# Fitting a minibinder to endoribonuclease YbeY

A tyrosine on one helix marked this site on endoribonuclease YbeY from *Roseiflexus castenholzii*. Nearby lay strands bearing both hydrophobic and acidic side chains, and a long loop.

Target sequence: MDDAEILVDVQVVPQYAAVVDATLVERAVAQTLRTDDVAGPVEISILITDDADVHRLNQTYRGVDAPTDVLSFAEDDDHSFVRPPDAPRYLGDIAISWDRVVAQAAEYGHSRERELAFLVVHGVLHLLGYDHERGPVDEADMRAREEAILGALGLSREG

Starting minibinder, 94 residues: QSLIQFLIDLLRNDGGELSPEVWDRLIEESEEMIEEDPEEIVVYAFLFNRLRRRLRRVLARSRSSDGSDDDAEFTELQARRIQAFLDRLEERLR

Predicted starting complex, target first:
């Protein structure tokens, strides 16, 4: 896949603009799509915001009044639109709480960069149809794929 | 019932069927709701970004198939209206 065929729209709320590495987010998306051999062109949108916004989206969009670190919103289409071969396929949106990135990085003892990339990778894999809740084999497969992608980004666990 | 729920329902259907006047009213009502509760600005921006992307995909389909130039121009106009609104929201967030 040619990286020029991936359209990643990264939006970071202003209070986090100086601390979020949007280039890392773009690389994490591209690496995930490359590892999964996704045919381009594709488009994906990433929102990096706070816990309150992610909570509002979870409640508003899914009817779940609970905090979460990452939400994936697959394209809600019935595929009635015939897509020409050169038009981007819109995979969907991912919303990430930077507050959770910071807290989880500290809790797990790894860098904020690794945690951010992990949530991006996790969200993209969900948009691609991976689902770790279908059983232990699927969970292990998804986890192995996430670690392989993080390794390719230079963000492997230390140890 | 709520404006946000209407936007979500619009995303679940084909949002390309609304007239320019209805789009203008949705944007105006969204601005009014944001004035009443500024904490919702990011949710509105999120939803309108999804709508804009859907319209641009409709536009790309029209240009590649036997779609009329009027349909493509109409869809592009709507996408531009949404982008102008999103630009105002971004300015407000600074």
């Amino acid at each position: 896949m040619d990286d020029a065929e991936i359209l990643v729209d990264v939006q970071v709320v202003p209070q986090y603009a100086a601390v979020v590495d949007a280039t890392l987010v773009e690389r994490a998306v591209a690496q995930t799509l490359r590892t999964d051999d996704v045919a381009g062109p594709v488009e994906i949108s990433i929102l990096i915001t706070d816990d309150a916004d992610v909570h509002r989206l979870n409640q508003t969009y899914r009817g779940v009044d609970a905090p979460t670190d990452v939400l994936s919103f697959a394209e809600d289409d019935d595929h009635s639109f015939v897509r020409p071969p050169d038009a981007p396929r819109y995979l969907g949106d991912i919303a990430i709480s930077w507050d959770r990135v910071v807290a989880q990085a500290a809790e797990y003892g790894h860098s904020r960069e690794r945690e951010l990339a992990f949530l991006v990778v996790h969200g993209v894999l969900h948009l691609l149809g991976y689902d770790h809740e279908r059983g232990p084999v699927d969970e292990a497969d998804m986890r192995a794929r996430e670690e392989a992608i993080l390794g390719a980004l230079g963000l492997s666990r230390e140890g | 019932q709520s404006l946000i729920q209407f936007l979500i329902d619009l995303l679940r259907n084909d949002g390309g069927e609304l007239s320019p006047e209805v789009w203008d009213r949705l944007i105006e009502e969204s601005e009014e709701m944001i004035e009443e509760d500024p904490e919702e600005i990011v949710v509105y921006a999120f939803l309108f970004n999804r709508l804009r992307r859907r319209l641009r995909r409709v536009l790309a389909r029209s240009r590649s198939s036997d779609g009329s130039d009027d349909d493509a121009e109409f869809t592009e106009l709507q996408a531009r209206r949404i982008q102008a609104f999103l630009d105002r929201l971004e300015e407000r967030l600074r």

All structures and outcomes here came from computation, not measurement. The binder met the target mainly through helix 3, with helix 1 beside target Thr60 and Tyr61. Each mutant was built on the running best, initially the starting design, and compared with it.

## 1. I8A/V42T/E91A

I8A/V42T/E91A left the binder equally good in prediction, and was not kept. In helix 3, binder Thr42 added target Val13 and Leu47 to valine's contact with Asp53. Binder Ala8 still reached target Tyr61, while position 91 had no steady partner. The broader contact brought no net gain.

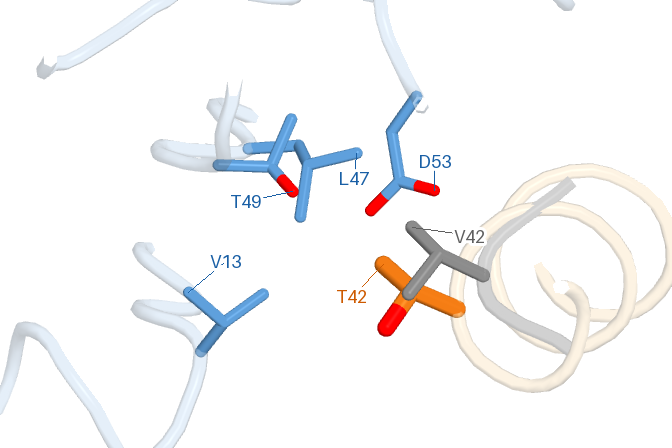
V42T near target Val13, Leu47 and Asp53, with the old side chain gray, the new one orange and target residues blue. The close-ups each come from a single predicted structure, whose polar contacts are dashed; the text follows the consensus of the predictions, so the two can differ.

## 2. L59A/S64V/R94Q

With L59A/S64V/R94Q in place, the modelled binder appeared to outbind the running best, and replaced it. Binder Val64 kept serine's contact with target Pro84, perhaps suiting that nonpolar ring better. Terminal Gln94 settled against target Pro14, which arginine had only grazed. Position 59 made no steady contact either way.

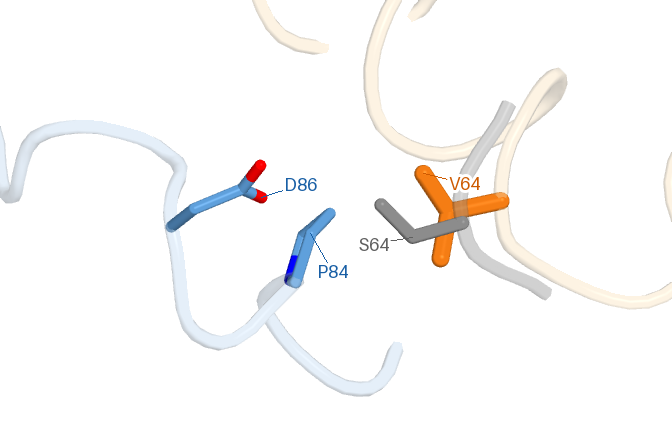
S64V beside target Pro84 and Asp86.

## 3. I8M/E39Q/R57L

The I8M/E39Q/R57L mutant's predicted binding underperformed the running best. Binder Gln39 hydrogen-bonded to target Arg56 in place of a salt bridge. Binder Leu57 gave up arginine's bridge to target Glu75 and leaned on Phe81, while Met8 lost target Thr60. Any of these losses could have contributed.

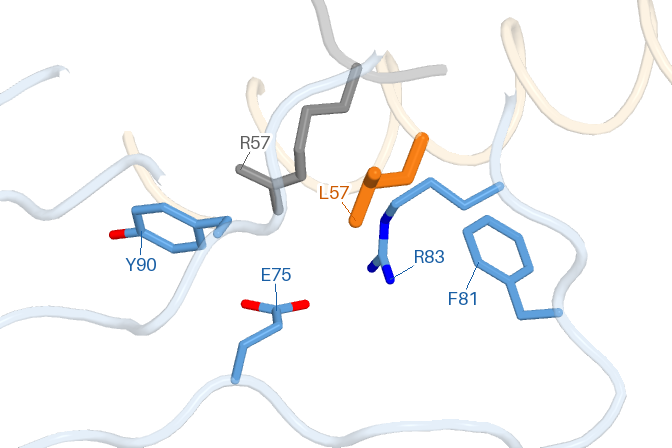
R57L among target Glu75, Phe81 and Tyr90.

## 4. I8K/E40L/A60S

Once I8K/E40L/A60S was introduced, the binder was predicted to be neither tighter nor weaker, and the running best stood. Binder Lys8 preserved isoleucine's contact with target Tyr61 and hydrogen-bonded to the Thr60 backbone. Binder positions 40 and 60 remained peripheral.

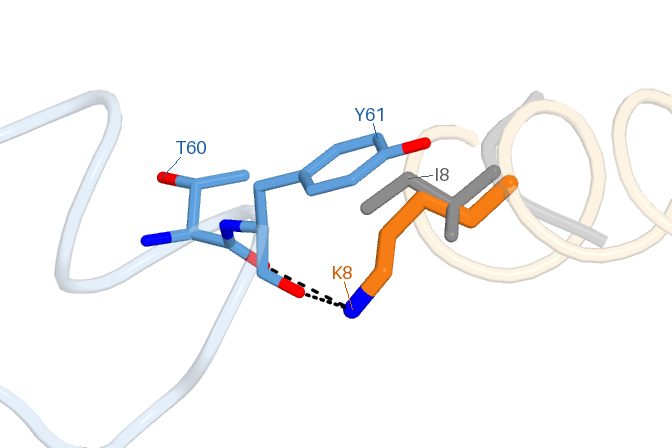
I8K beside target Thr60 and Tyr61.

## 5. R57Y/R61Y/Q94Y

R57Y/R61Y/Q94Y left the binder weaker in prediction. Binder Tyr57 exchanged target Glu75 and Tyr90 for Phe81 and Ala87. The binder's new Tyr61 added target Val82 to Pro84, and Tyr94 stayed against Pro14. Aromatic contact along the loop apparently failed to repay what was lost.

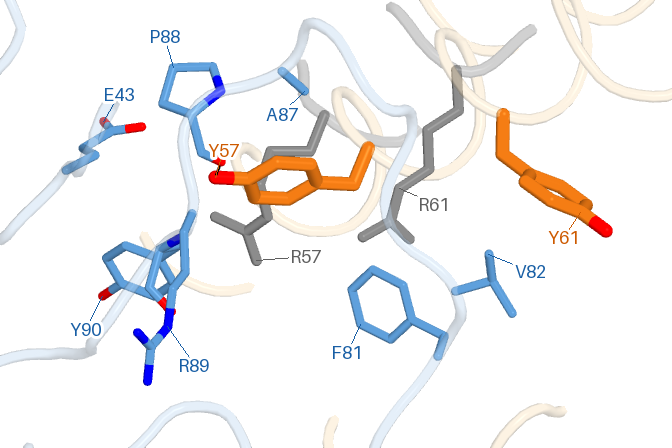
R57Y and R61Y near target Phe81, Val82, Ala87 and Tyr90.

## 6. L47E/R50M/R54K

With L47E/R50M/R54K in place, the modelled binder appeared to fall far short of the running best. Binder Arg50 had hydrogen-bonded to target Tyr61 and bridged Glu75 and Asp93; uncharged methionine did neither. Binder Lys54 lost arginine's bridge to Glu75. Although binder Glu47 paired with target Arg56, the pose shifted, plausibly because the acidic patch had lost partners.

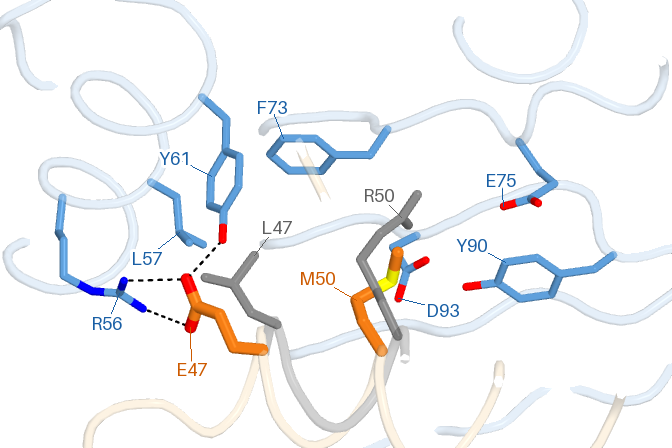
R50M and L47E near target Arg56, Tyr61, Glu75 and Asp93.

## 7. E39Y/L47V

The E39Y/L47V mutant's computed binding paralleled the running best, which stayed. Binder Tyr39 lost the salt bridge to target Arg56 but kept its backbone hydrogen bond, suggesting that the charge was dispensable. Binder Val47 maintained leucine's hydrophobic contact with target Tyr61.

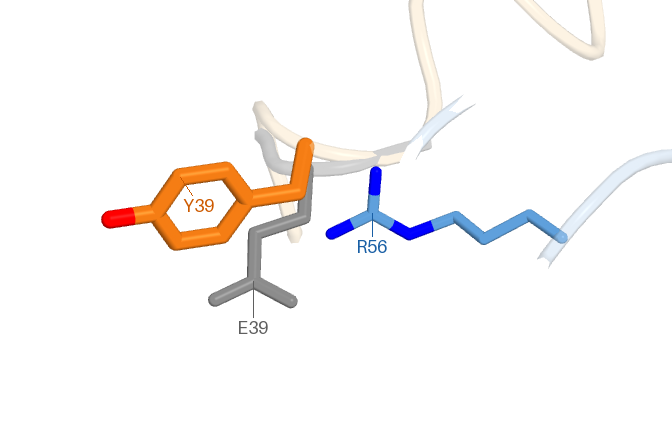
E39Y beside target Arg56.

## 8. E40S/A60L

Once E40S/A60L was introduced, predicted binding became neither tighter nor weaker, and neither replacement was kept. Binder Leu60 rested more fully on target Pro84 than alanine had, while position 40 still only brushed Arg56. Target Arg56 switched its salt bridge from binder Glu39 to Asp37.

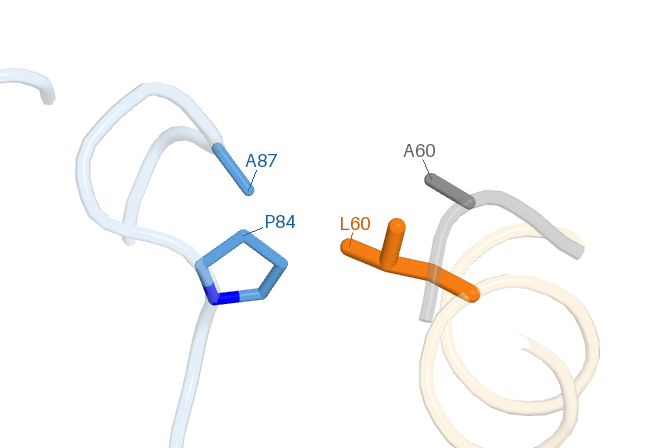
A60L near target Pro84 and Ala87.

## 9. E39L/E40M/F46S

E39L/E40M/F46S left the binder far weaker in prediction. Binder Phe46 had nestled among target Leu57, Tyr61, Phe73 and Asp93; serine reached only Tyr61. Binder Leu39 lost the bridge to target Arg56, and Met40 stayed marginal. Since losing that bridge had been tolerated before, the missing ring was the likeliest cause.

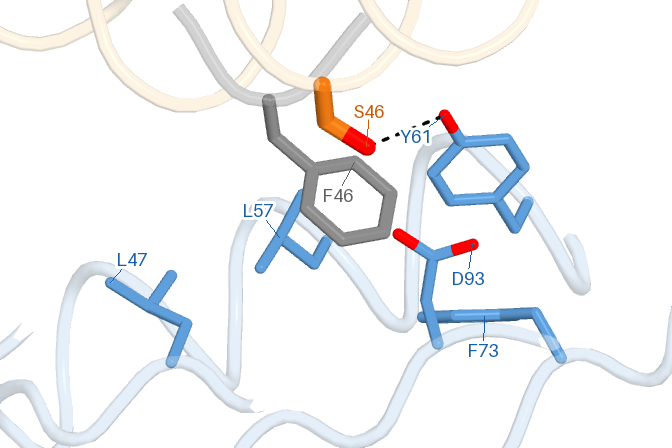
F46S among target Leu47, Leu57, Tyr61, Phe73 and Asp93.

## 10. E39W/R50N/R61I

With E39W/R50N/R61I in place, the binder appeared to do far worse than the running best in prediction. The complex could not be modelled reliably, so the new contacts were unknown. Short, neutral asparagine could not reproduce binder Arg50's salt bridges, though the replacements facing target Arg56 and Pro84 may also have mattered.

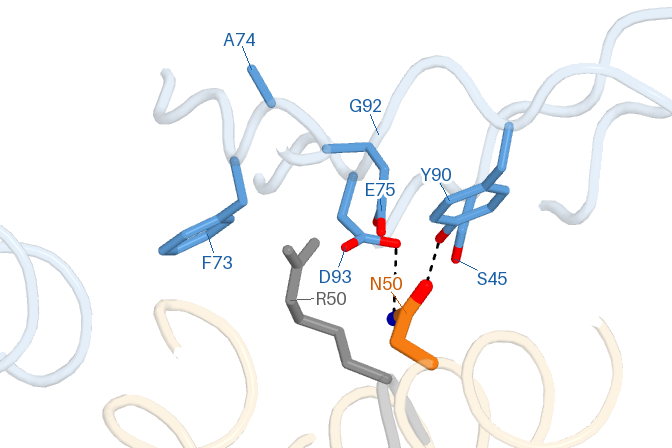
R50N with target Phe73, Glu75 and Asp93.

## 11. R54Q/A60G

The R54Q/A60G mutant's predicted binding underperformed the running best. Binder Gln54, like lysine earlier, lost the bridge to target Glu75, suggesting a need for arginine's reach and charge. Binder Gly60 still skimmed target Pro84 but may have loosened helix 3.

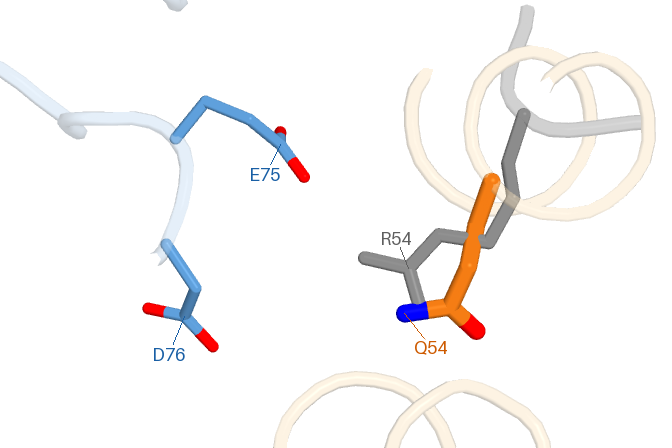
R54Q near target Glu75 and Asp76.

## 12. R12Y/R61E

Once R12Y/R61E was introduced, the binder became weaker in the model. Binder Tyr12 traded arginine's hydrogen bond to the target Tyr61 backbone for contact with Asp76, and other helix 1 contacts fell away. Binder Glu61 moved from target Pro84 to Phe81, placing a negative charge near an already acidic loop.

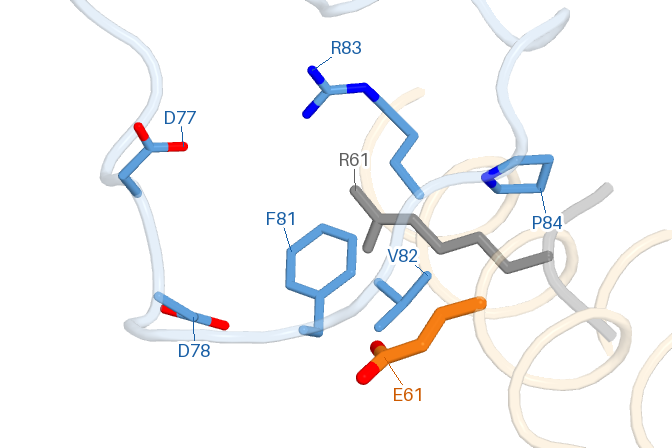
R61E near target Asp77, Asp78, Phe81 and Pro84.

## 13. I8A/R61S

I8A/R61S left the binder stronger in prediction, and became the running best. Both smaller side chains made lighter contact: binder Ala8 grazed target Thr60, and Ser61 grazed Ser80 and Val82. Binder Gln5 gained a hydrogen bond to the target Thr60 backbone, as in the first mutant. Reduced bulk may have let the binder seat better.

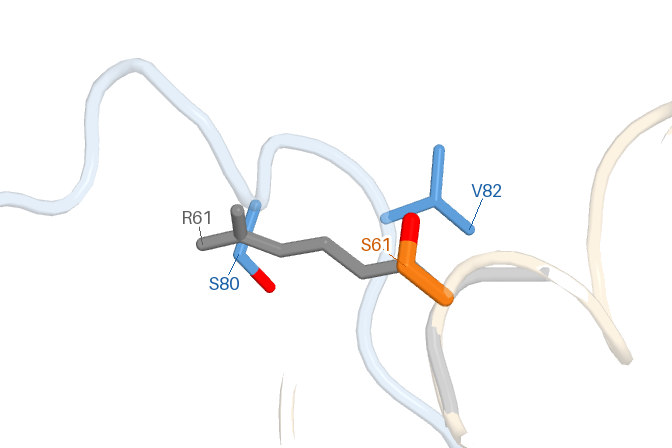
R61S near target Ser80 and Val82, with the old binder laid onto the new pose.

## 14. V42N/V43F/R57Q

With V42N/V43F/R57Q in place, the modelled binder appeared to trail the running best by a wide margin. Polar binder Asn42 kept target Val13 but lost Leu47 and Asp53. Binder Phe43 retained valine's partners, target Arg56 and Leu57, possibly crowding them. Binder Gln57 left target Glu75 for Tyr90. No single cause could be separated out.

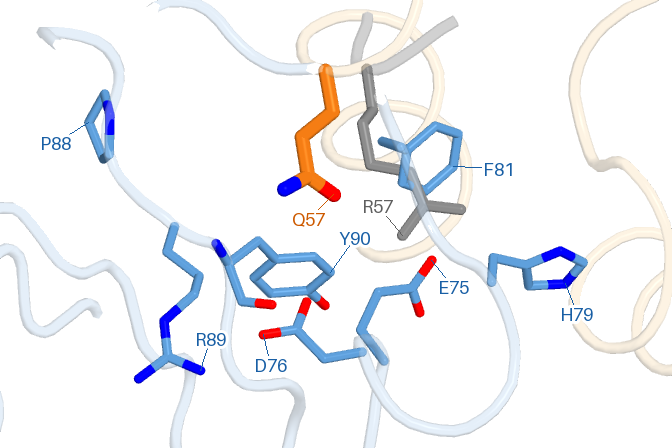
R57Q among target Glu75, Phe81 and Tyr90.

## 15. A8S/F46W/R57N

The A8S/F46W/R57N mutant's predicted binding greatly underperformed the running best. Binder Trp46 kept phenylalanine's partners and, like Ser8, reached target Tyr61, so contacts alone did not explain the size of the drop. The larger ring may have fitted poorly, while binder Asn57 lost the salt bridge and only brushed target Glu75.

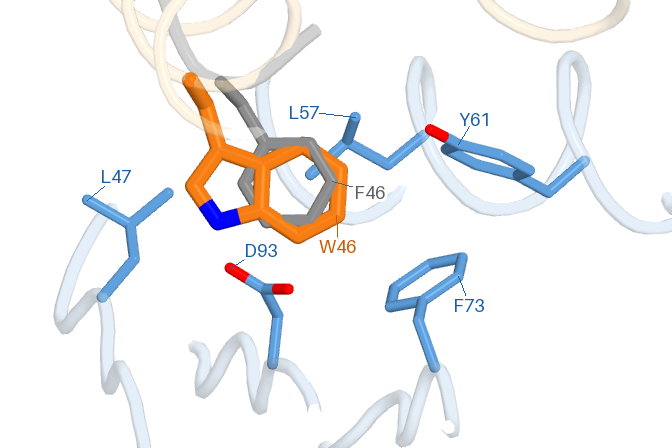
F46W among target Leu47, Leu57, Tyr61, Phe73 and Asp93.

## 16. L11S/E39G/L47I

Once L11S/E39G/L47I was introduced, the binder became tighter in prediction and took over as the running best. Binder Ser11 hydrogen-bonded to target Tyr61, which leucine had scarcely reached, and Ile47 preserved hydrophobic contact with that ring. Binder Gly39 relinquished target Arg56. The new hydrogen bond was a plausible, though untested, source of the gain.

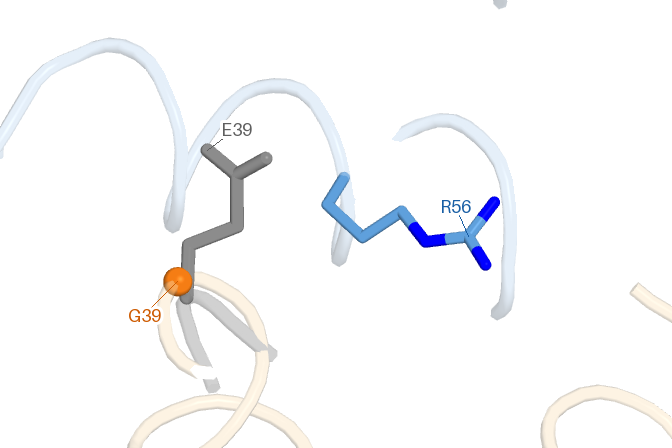
E39G near target Arg56.

## 17. Q5H/R53H/R57I

Q5H/R53H/R57I left the binder equally good in prediction, and was not kept. Binder His5 lay against target Thr60 without glutamine's hydrogen bond. Binder His53 lost arginine's bridges to target Asp9 and Asp93 but touched Glu43 and Tyr90. Binder Ile57 lost its bridge too, yet stayed against target Glu75 and Phe81. Close packing may have compensated for the missing charges.

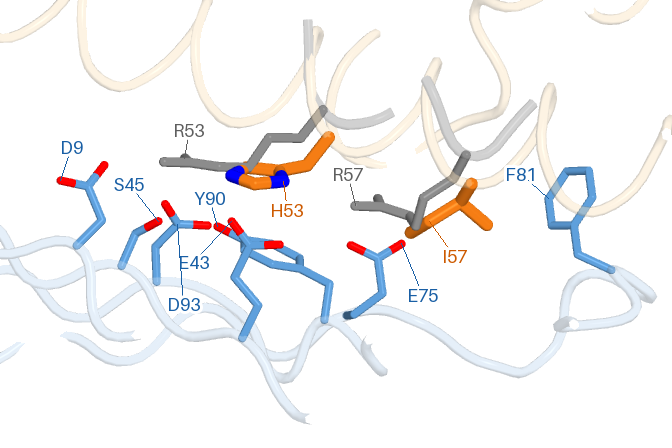
R53H and R57I near target Asp9, Glu43, Glu75, Phe81, Tyr90 and Asp93.

## What the target favored

The best design was mutant 16, carrying I8A/L11S/E39G/L47I/L59A/R61S/S64V/R94Q. It was predicted to bind far better than the start, with a confidently modelled interface.

Final sequence: QSLIQFLADLSRNDGGELSPEVWDRLIEESEEMIEEDPGEIVVYAFIFNRLRRRLRRVAASSRVSDGSDDDAEFTELQARRIQAFLDRLEERLQ

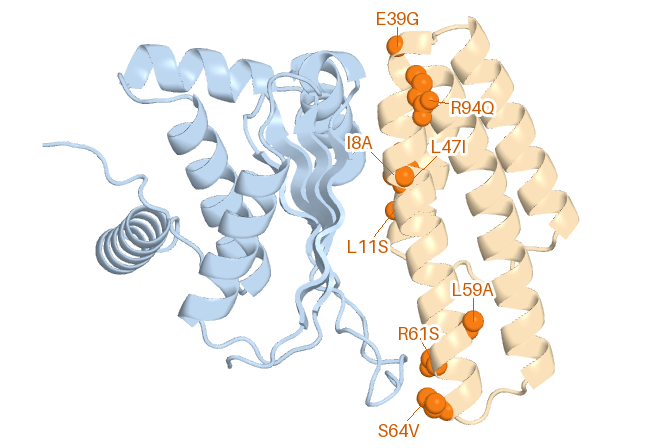
The whole final complex, with the target pale blue, the binder pale orange and side chains differing from the start as orange spheres.

The predictions favored binder Phe46 against target Leu47, Leu57, Tyr61 and Phe73, flanked by modest side chains such as Val42, Val43 and Ile47. They also favored binder Arg50 and Arg54, facing target Asp93 and Glu75. At binder position 57, arginine or isoleucine maintained close contact with Glu75, and position 53 tolerated histidine alongside that isoleucine. At the edges, the best design used small Ala8 and hydrogen-bonding Ser11 beside target Tyr61, and Ser61 and Val64 along the target's loop. Binder position 39 needed no charge.

Because replacements came in groups, these preferences remained inferences. The predictions argued against shrinking or enlarging binder Phe46, replacing Arg50 or Arg54, putting a neutral amide at position 57, and placing a bulky hydrophobic or acidic side chain at position 61.